Student: The target is glucosamine-6-phosphate deaminase from an unclassified Candidatus Izimaplasma, and the site spans a helix and nearby loops and strands.

Its sequence is: MKLIITKDYEEMSKKAYTEFSSIINKIEEPKIGFATGSTPIGFYKEIVNSYQKNGVSYENLKAYNLDEYIGLNQDNQHRYNYFLNHHIFNKINVKKENIDIILDNNNPILMECDRYSDILSKNPLDVQILGLGANGHVGFNEPGTKFNSKTRVVELNEVTIKDNSRLFSNIDEVPKHAITVGITDILNAKNIILLASGINKSEAVKKMIAGEISELCPASYLQNHNNVTVIIDQEAASKL

The starting design, a 79-residue minibinder, is: FSPDELKAWHLSQKLEKELDAKLAKAKSIEEGLKYKEEVFEIAKKLGRAQFNPELAKHYIEHAEKQFNDMYEDFKKARQ

Modelled complex:
Amino acid sequence: MKLIITKDYEEMSKKAYTEFSSIINKIEEPKIGFATGSTPIGFYKEIVNSYQKNGVSYENLKAYNLDEYIGLNQDNQHRYNYFLNHHIFNKINVKKENIDIILDNNNPILMECDRYSDILSKNPLDVQILGLGANGHVGFNEPGTKFNSKTRVVELNEVTIKDNSRLFSNIDEVPKHAITVGITDILNAKNIILLASGINKSEAVKKMIAGEISELCPASYLQNHNNVTVIIDQEAASKL
Amino acid sequence: FSPDELKAWHLSQKLEKELDAKLAKAKSIEEGLKYKEEVFEIAKKLGRAQFNPELAKHYIEHAEKQFNDMYEDFKKARQ
Repeated sequence: MKLIITKDYEEMSKKAYTEFSSIINKIEEPKIGFATGSTPIGFYKEIVNSYQKNGVSYENLKAYNLDEYIGLNQDNQHRYNYFLNHHIFNKINVKKENIDIILDNNNPILMECDRYSDILSKNPLDVQILGLGANGHVGFNEPGTKFNSKTRVVELNEVTIKDNSRLFSNIDEVPKHAITVGITDILNAKNIILLASGINKSEAVKKMIAGEISELCPASYLQNHNNVTVIIDQEAASKL
Repeated sequence: FSPDELKAWHLSQKLEKELDAKLAKAKSIEEGLKYKEEVFEIAKKLGRAQFNPELAKHYIEHAEKQFNDMYEDFKKARQ
């Protein structure tokens, strides 16, 4: 693992862009896996700024994602395709035909899992962007996830449902299942950039970097990958 | 999830656990292959009995992929 510790969230986001840009500048058609959540928003703003202000083109970028809720209407603002369109894809020149987001189609659920796993297996991503859960999860690969996990349906745990309930006016609207890219598929990426910010990530960061490889901390499986760049602020690094 | 898609997912989880337990007890690669084939035959029968033809087809294709992958992992662990 390459470890970069930054002063704050803003510096983390700028460093993430620098590392990302240095990789994809060498690739004609970079294949990128995008994460959701609050952590990568600043990094996505740096990508948008590079396009809007510095003339960097993303027309040949191929976009993929990590996960998606099952059961939300296509136009629901809590869908992860809505998040990615809002924060990045609608603000840069990535071509719509180059975006392959989980469940942005009407495929049967199990067929979609198999389809996405096959794509990622046969076409390794050039960069997989990851956030880090406070409990050590990546995507929806929660504690207890096996090393050999693939893209699959998962049940959301009570902590995730509780956290998500803040986004919905009715608890019955809160998704209980998701599709997630598995550990096998994440580790098949050529390069991994993991971002974490804030003190609530500090224990998970310690377990990921310095702990034993364990299913109780799915991010610890990244120790088996040769090209991981971990970019974290001082608060997230505070227990190292 | 439609109701039948949710049932298909639960069935896949149940049979995954059954195959995983059988592979953990397998005494040879050949016995592991027989367990994979047995559980897959069960998946085909149950899928055809419980789901319409289109969903049954997708379920069975998924089960075949899933169980083949589990068997291949089992083989690698024995090398």

How do they meet?

Tutor: The binder's N-terminus and first helix lie against target Ile70, Ile109, Val153, Glu155 and His177. Its third helix runs past target Pro108, Leu110, Asp114 and Asp118 to Asn148 and Lys150. All structures and binding effects here are computed predictions, with no experimental measurements behind them.

Student: With that design as the baseline, what does mutating binder Glu5 to Ile do?

Tutor: It is predicted to be very harmful. Glu5, in the first helix, hydrogen-bonds to the backbone of target Ile109. Isoleucine's side chain cannot do that, which may be why the binder no longer docks convincingly.

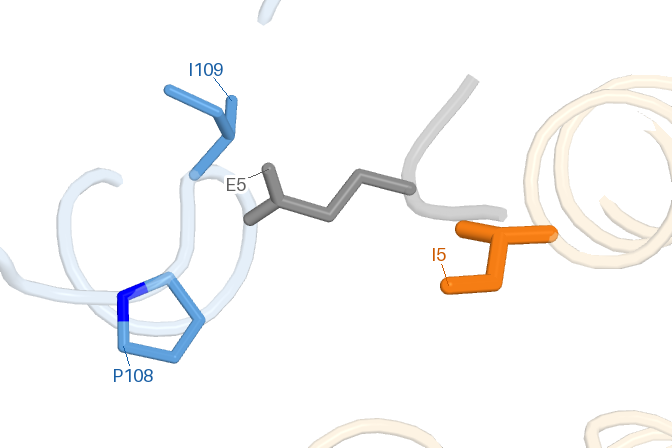
Glu5 to Ile, overlaid on the earlier pose, with the old side chain gray, the new one orange, and target Pro108 and Ile109 blue. Only one of the repeated predictions is pictured each time, with dashes for its possible hydrogen bonds; the text counts only contacts that most of the models share.

Student: What about Asp73 to Gln, in the third helix?

Tutor: That looks harmless in the prediction, but brings no gain, so Asp73 stays. Either side chain hydrogen-bonds to target Asn148, although binder Asp69 stops packing against target Lys150 in the variant.

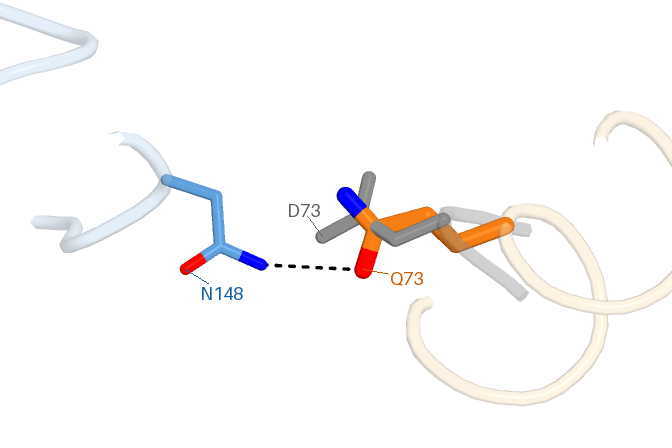
Asp73 to Gln beside target Asn148.

Student: And Glu5 to Arg?

Tutor: Very harmful, by the prediction, and the binder's placement becomes uncertain. A long, positive hydrogen-bond donor probably cannot replace a carboxylate at the backbone of target Ile109.

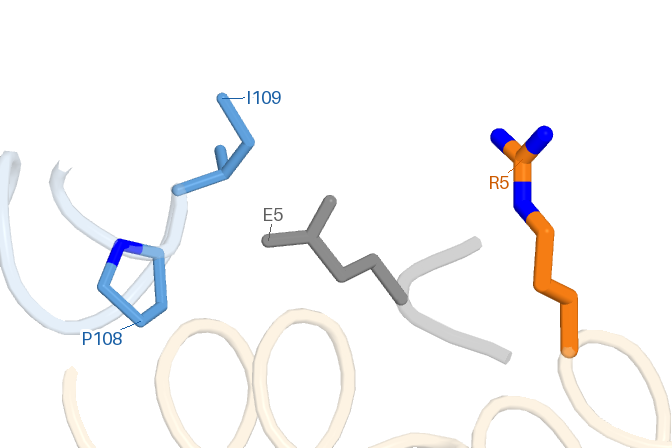
Glu5 to Arg, overlaid on the earlier pose, near target Pro108 and Ile109.

Student: How does a step combining Glu5 to Asp, Asp20 to Glu and Phe51 to Leu fare?

Tutor: It is predicted to be helpful, and all three mutations enter the baseline. The shorter Asp5 keeps the backbone hydrogen bond and also nestles against target Pro108 and Ile109. Binder Leu55 gains contact with that proline, while binder Asp69 loses its packing against target Lys150. Position 20, in the first helix, and position 51, in a loop, make no lasting target contact before or after. Asp5 is a plausible contributor, but this step doesn't isolate it.

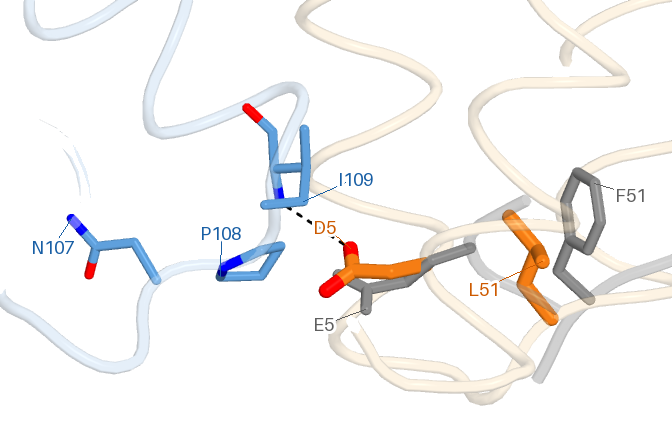
Glu5 to Asp and Phe51 to Leu, with target Asn107, Pro108 and Ile109.

Student: What happens with Phe1 to Leu, at the N-terminus?

Tutor: The mutation is predicted to be harmless, and the baseline keeps Phe1. Both residues rest against target Ile70, Ile109 and His177, suggesting that this patch doesn't require an aromatic ring.

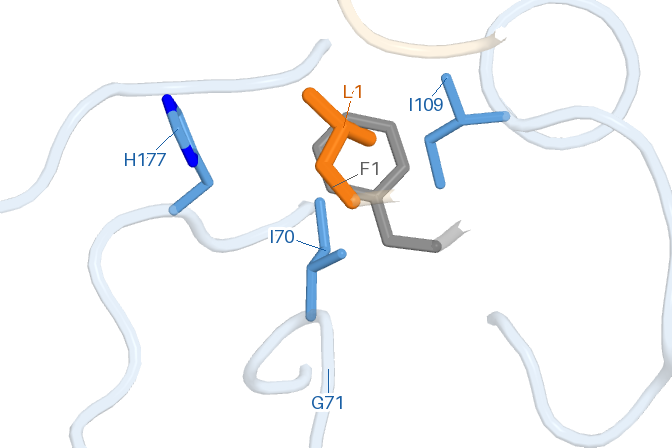
Phe1 to Leu among target Ile70, Gly71, Ile109 and His177.

Student: Suppose Ala8 to Trp comes with His58 to Phe?

Tutor: That pair is predicted to be severely harmful. In the baseline, Ala8 in the first helix grazes target Leu110, and His58 in the third leans on target Met111. The variant has no reliable placement. Added bulk may crowd the interface, though either mutation could be responsible.

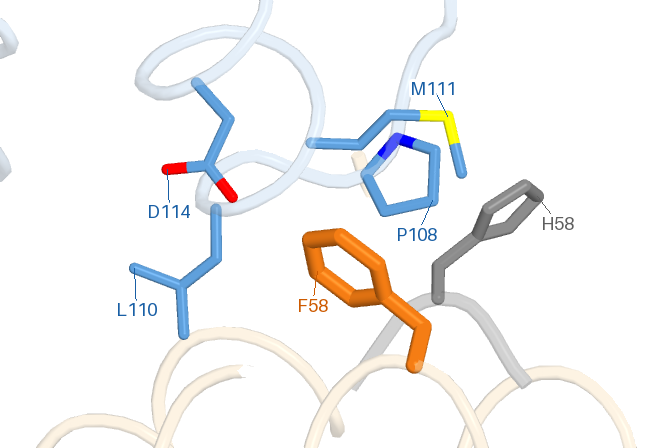
His58 to Phe with target Pro108, Leu110, Met111 and Asp114.

Student: And Asp5 to Tyr with Ser12 to Leu, both in the first helix?

Tutor: The predicted effect is very harmful, leaving no trustworthy bound arrangement. Tyrosine replaces the small acid bonded to target Ile109, while leucine enlarges a residue that only brushes target Leu110. Losing the acid fits the earlier results at position 5, but Leu12 may contribute.

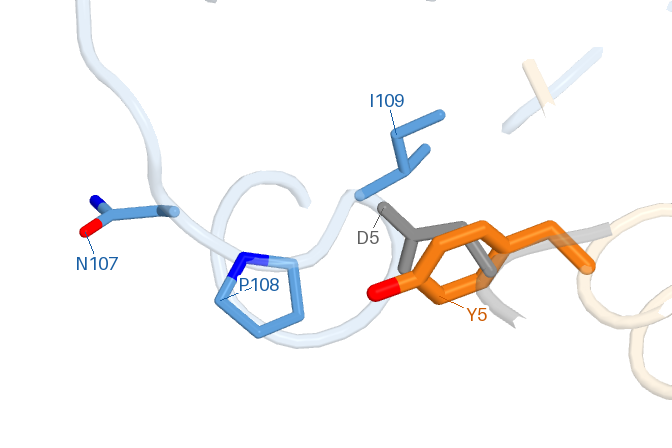
Asp5 to Tyr near target Asn107, Pro108 and Ile109.

Student: What of Leu6 to Ile plus Ala8 to Val, in that same helix?

Tutor: Together they are predicted to be harmful. Neither residue at position 6 holds a target contact. Val8 packs against target Leu110, which alanine hardly reaches, but binder Asp5 loses contact with target Pro108. Perhaps the branched side chains shift the helix or suit it less well.

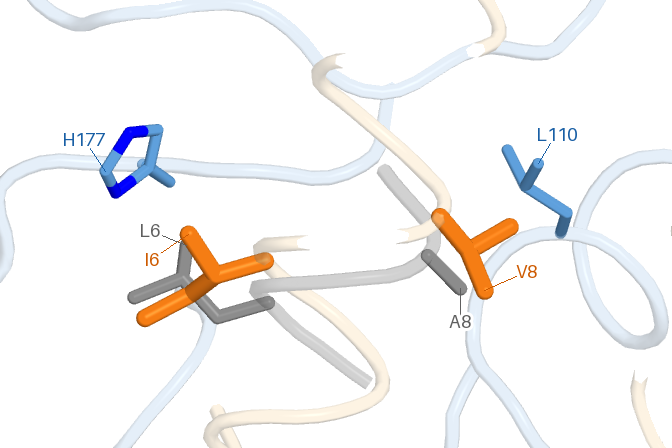
Ala8 to Val and Leu6 to Ile, with target Leu110 and His177.

Student: How about His62 to Tyr, in the third helix?

Tutor: This is predicted to be strongly harmful. His62 sits against target Leu110 and Asp114 and hydrogen-bonds to the aspartate. With tyrosine, no dependable docking emerges, so the longer ring probably cannot reproduce that geometry.

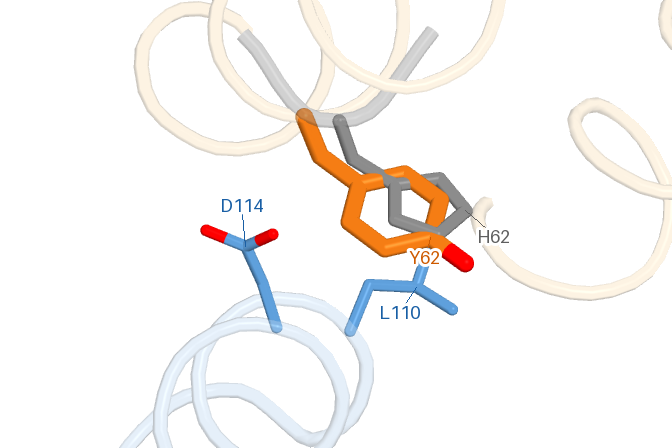
His62 to Tyr beside target Leu110 and Asp114.

Student: And Leu55 to Tyr, also in the third helix?

Tutor: It comes out as helpful in the prediction, and Tyr55 joins the baseline. Both residues contact target Pro108. Aromatic faces often stack well on proline rings, which could explain the gain.

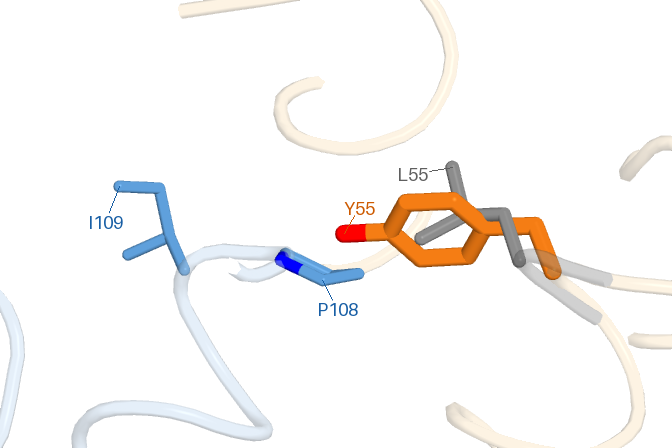
Leu55 to Tyr with target Pro108 and Ile109.

Student: What does Tyr55 to Glu do?

Tutor: It is predicted to be very harmful, so Tyr55 stays. Glutamate scarcely reaches target Pro108, and a charged group is presumably a poor cover for that nonpolar ring.

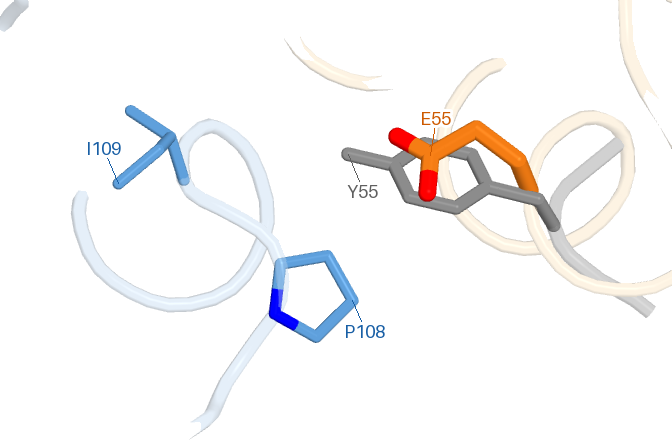
Tyr55 to Glu with target Pro108 and Ile109.

Student: What about Asp5 to Glu on its own?

Tutor: The reversal is predicted to be harmful, and Asp5 remains. Both acids touch target Ile109 and hydrogen-bond to its backbone, so the contacts don't explain the difference. The shorter side chain may hold that bond with less strain or flexibility.

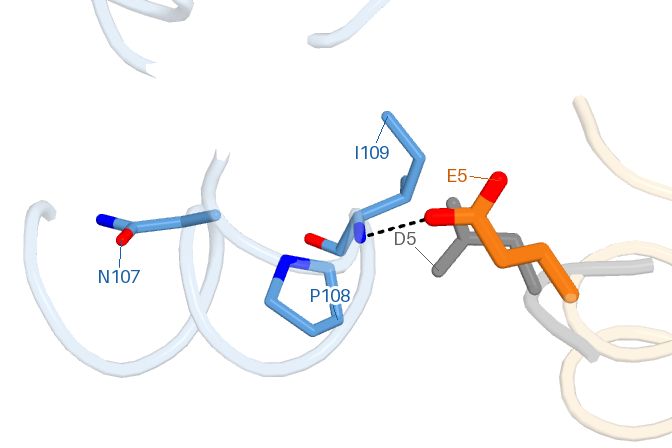
Asp5 to Glu near target Asn107, Pro108 and Ile109.

Student: How do Phe1 to Met and His58 to Asn fare together?

Tutor: They are predicted to be helpful, and both pass into the baseline. Met1 keeps target Ile70 and His177 but gives up Ile109. Asn58 keeps target Pro108 but gives up Met111, and binder Trp9 loses target Glu155. These losses don't account for the improvement, and neither mutation can be credited alone.

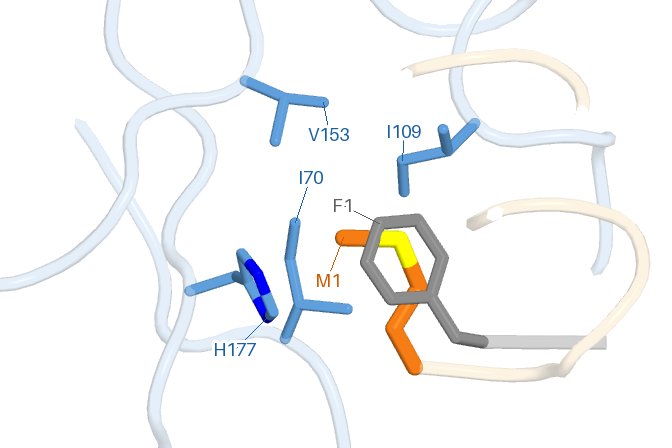
Phe1 to Met among target Ile70, Ile109, Val153 and His177.

Student: And Met1 to Phe with Tyr59 to Phe?

Tutor: That step is predicted to be harmful. Phe1 adds contacts with target Ile109 and Val153, and binder Trp9 regains target Glu155, while binder Lys65 stops packing against target Asp114. Position 59, in the third helix, only skims target Leu110 with or without its hydroxyl. The cause is unresolved, but extra contacts evidently needn't improve a design.

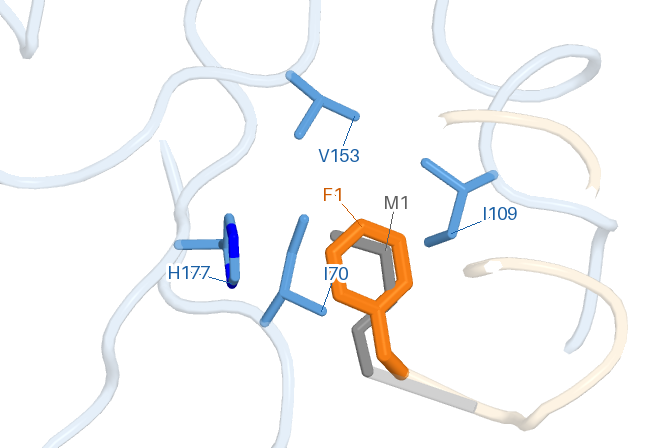
Met1 to Phe among target Ile70, Ile109, Val153 and His177.

Student: What happens with Leu6 to Lys?

Tutor: It is predicted to be harmless, with no real gain, so the baseline stands. Leu6 just grazes target His177, and lysine makes no persistent contact, which suggests a peripheral position. Elsewhere, binder Trp9 picks up target Glu155 and binder Lys65 loses its packing with target Asp114.

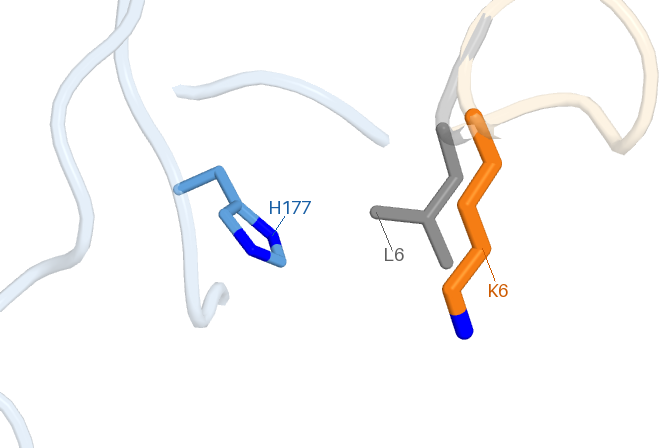
Leu6 to Lys near target His177.

Student: Which design is best overall?

Tutor: The current baseline, which is predicted to be far better than the start and has a confidently modelled interface. It carries Phe1 to Met, Glu5 to Asp, Asp20 to Glu, Phe51 to Leu, Leu55 to Tyr and His58 to Asn.

Its sequence is: MSPDDLKAWHLSQKLEKELEAKLAKAKSIEEGLKYKEEVFEIAKKLGRAQLNPEYAKNYIEHAEKQFNDMYEDFKKARQ

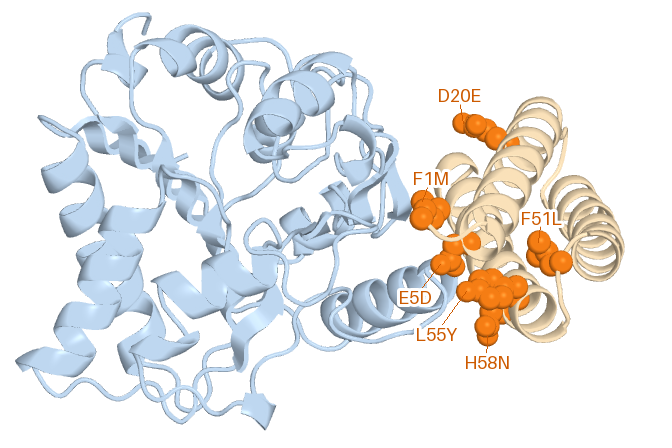
The final complex, with the target pale blue, the binder pale orange, and side chains that differ from the start as orange spheres.

Student: So what does this target want from a binder?

Tutor: The predictions favor an acid at binder position 5, preferably Asp, bonded to the backbone of target Ile109. They also favor aromatic Tyr55 against target Pro108, and His62 bonded to target Asp114. Position 1 accepts several hydrophobic side chains beside target Ile70 and His177, with Met1 and the small, polar Asn58 favored as a pair.

Binder Trp9 covers target Val153 and His177, while binder Lys65 and Asp69 form salt bridges to target Asp118 and Lys150, respectively, though no step tests those three positions.

The predictions argue against hydrophobic or positive residues at binder position 5, glutamate at 55 and tyrosine at 62. Extra bulk at 8, 12 or 58 is also suspect, though that evidence comes only from combined mutations.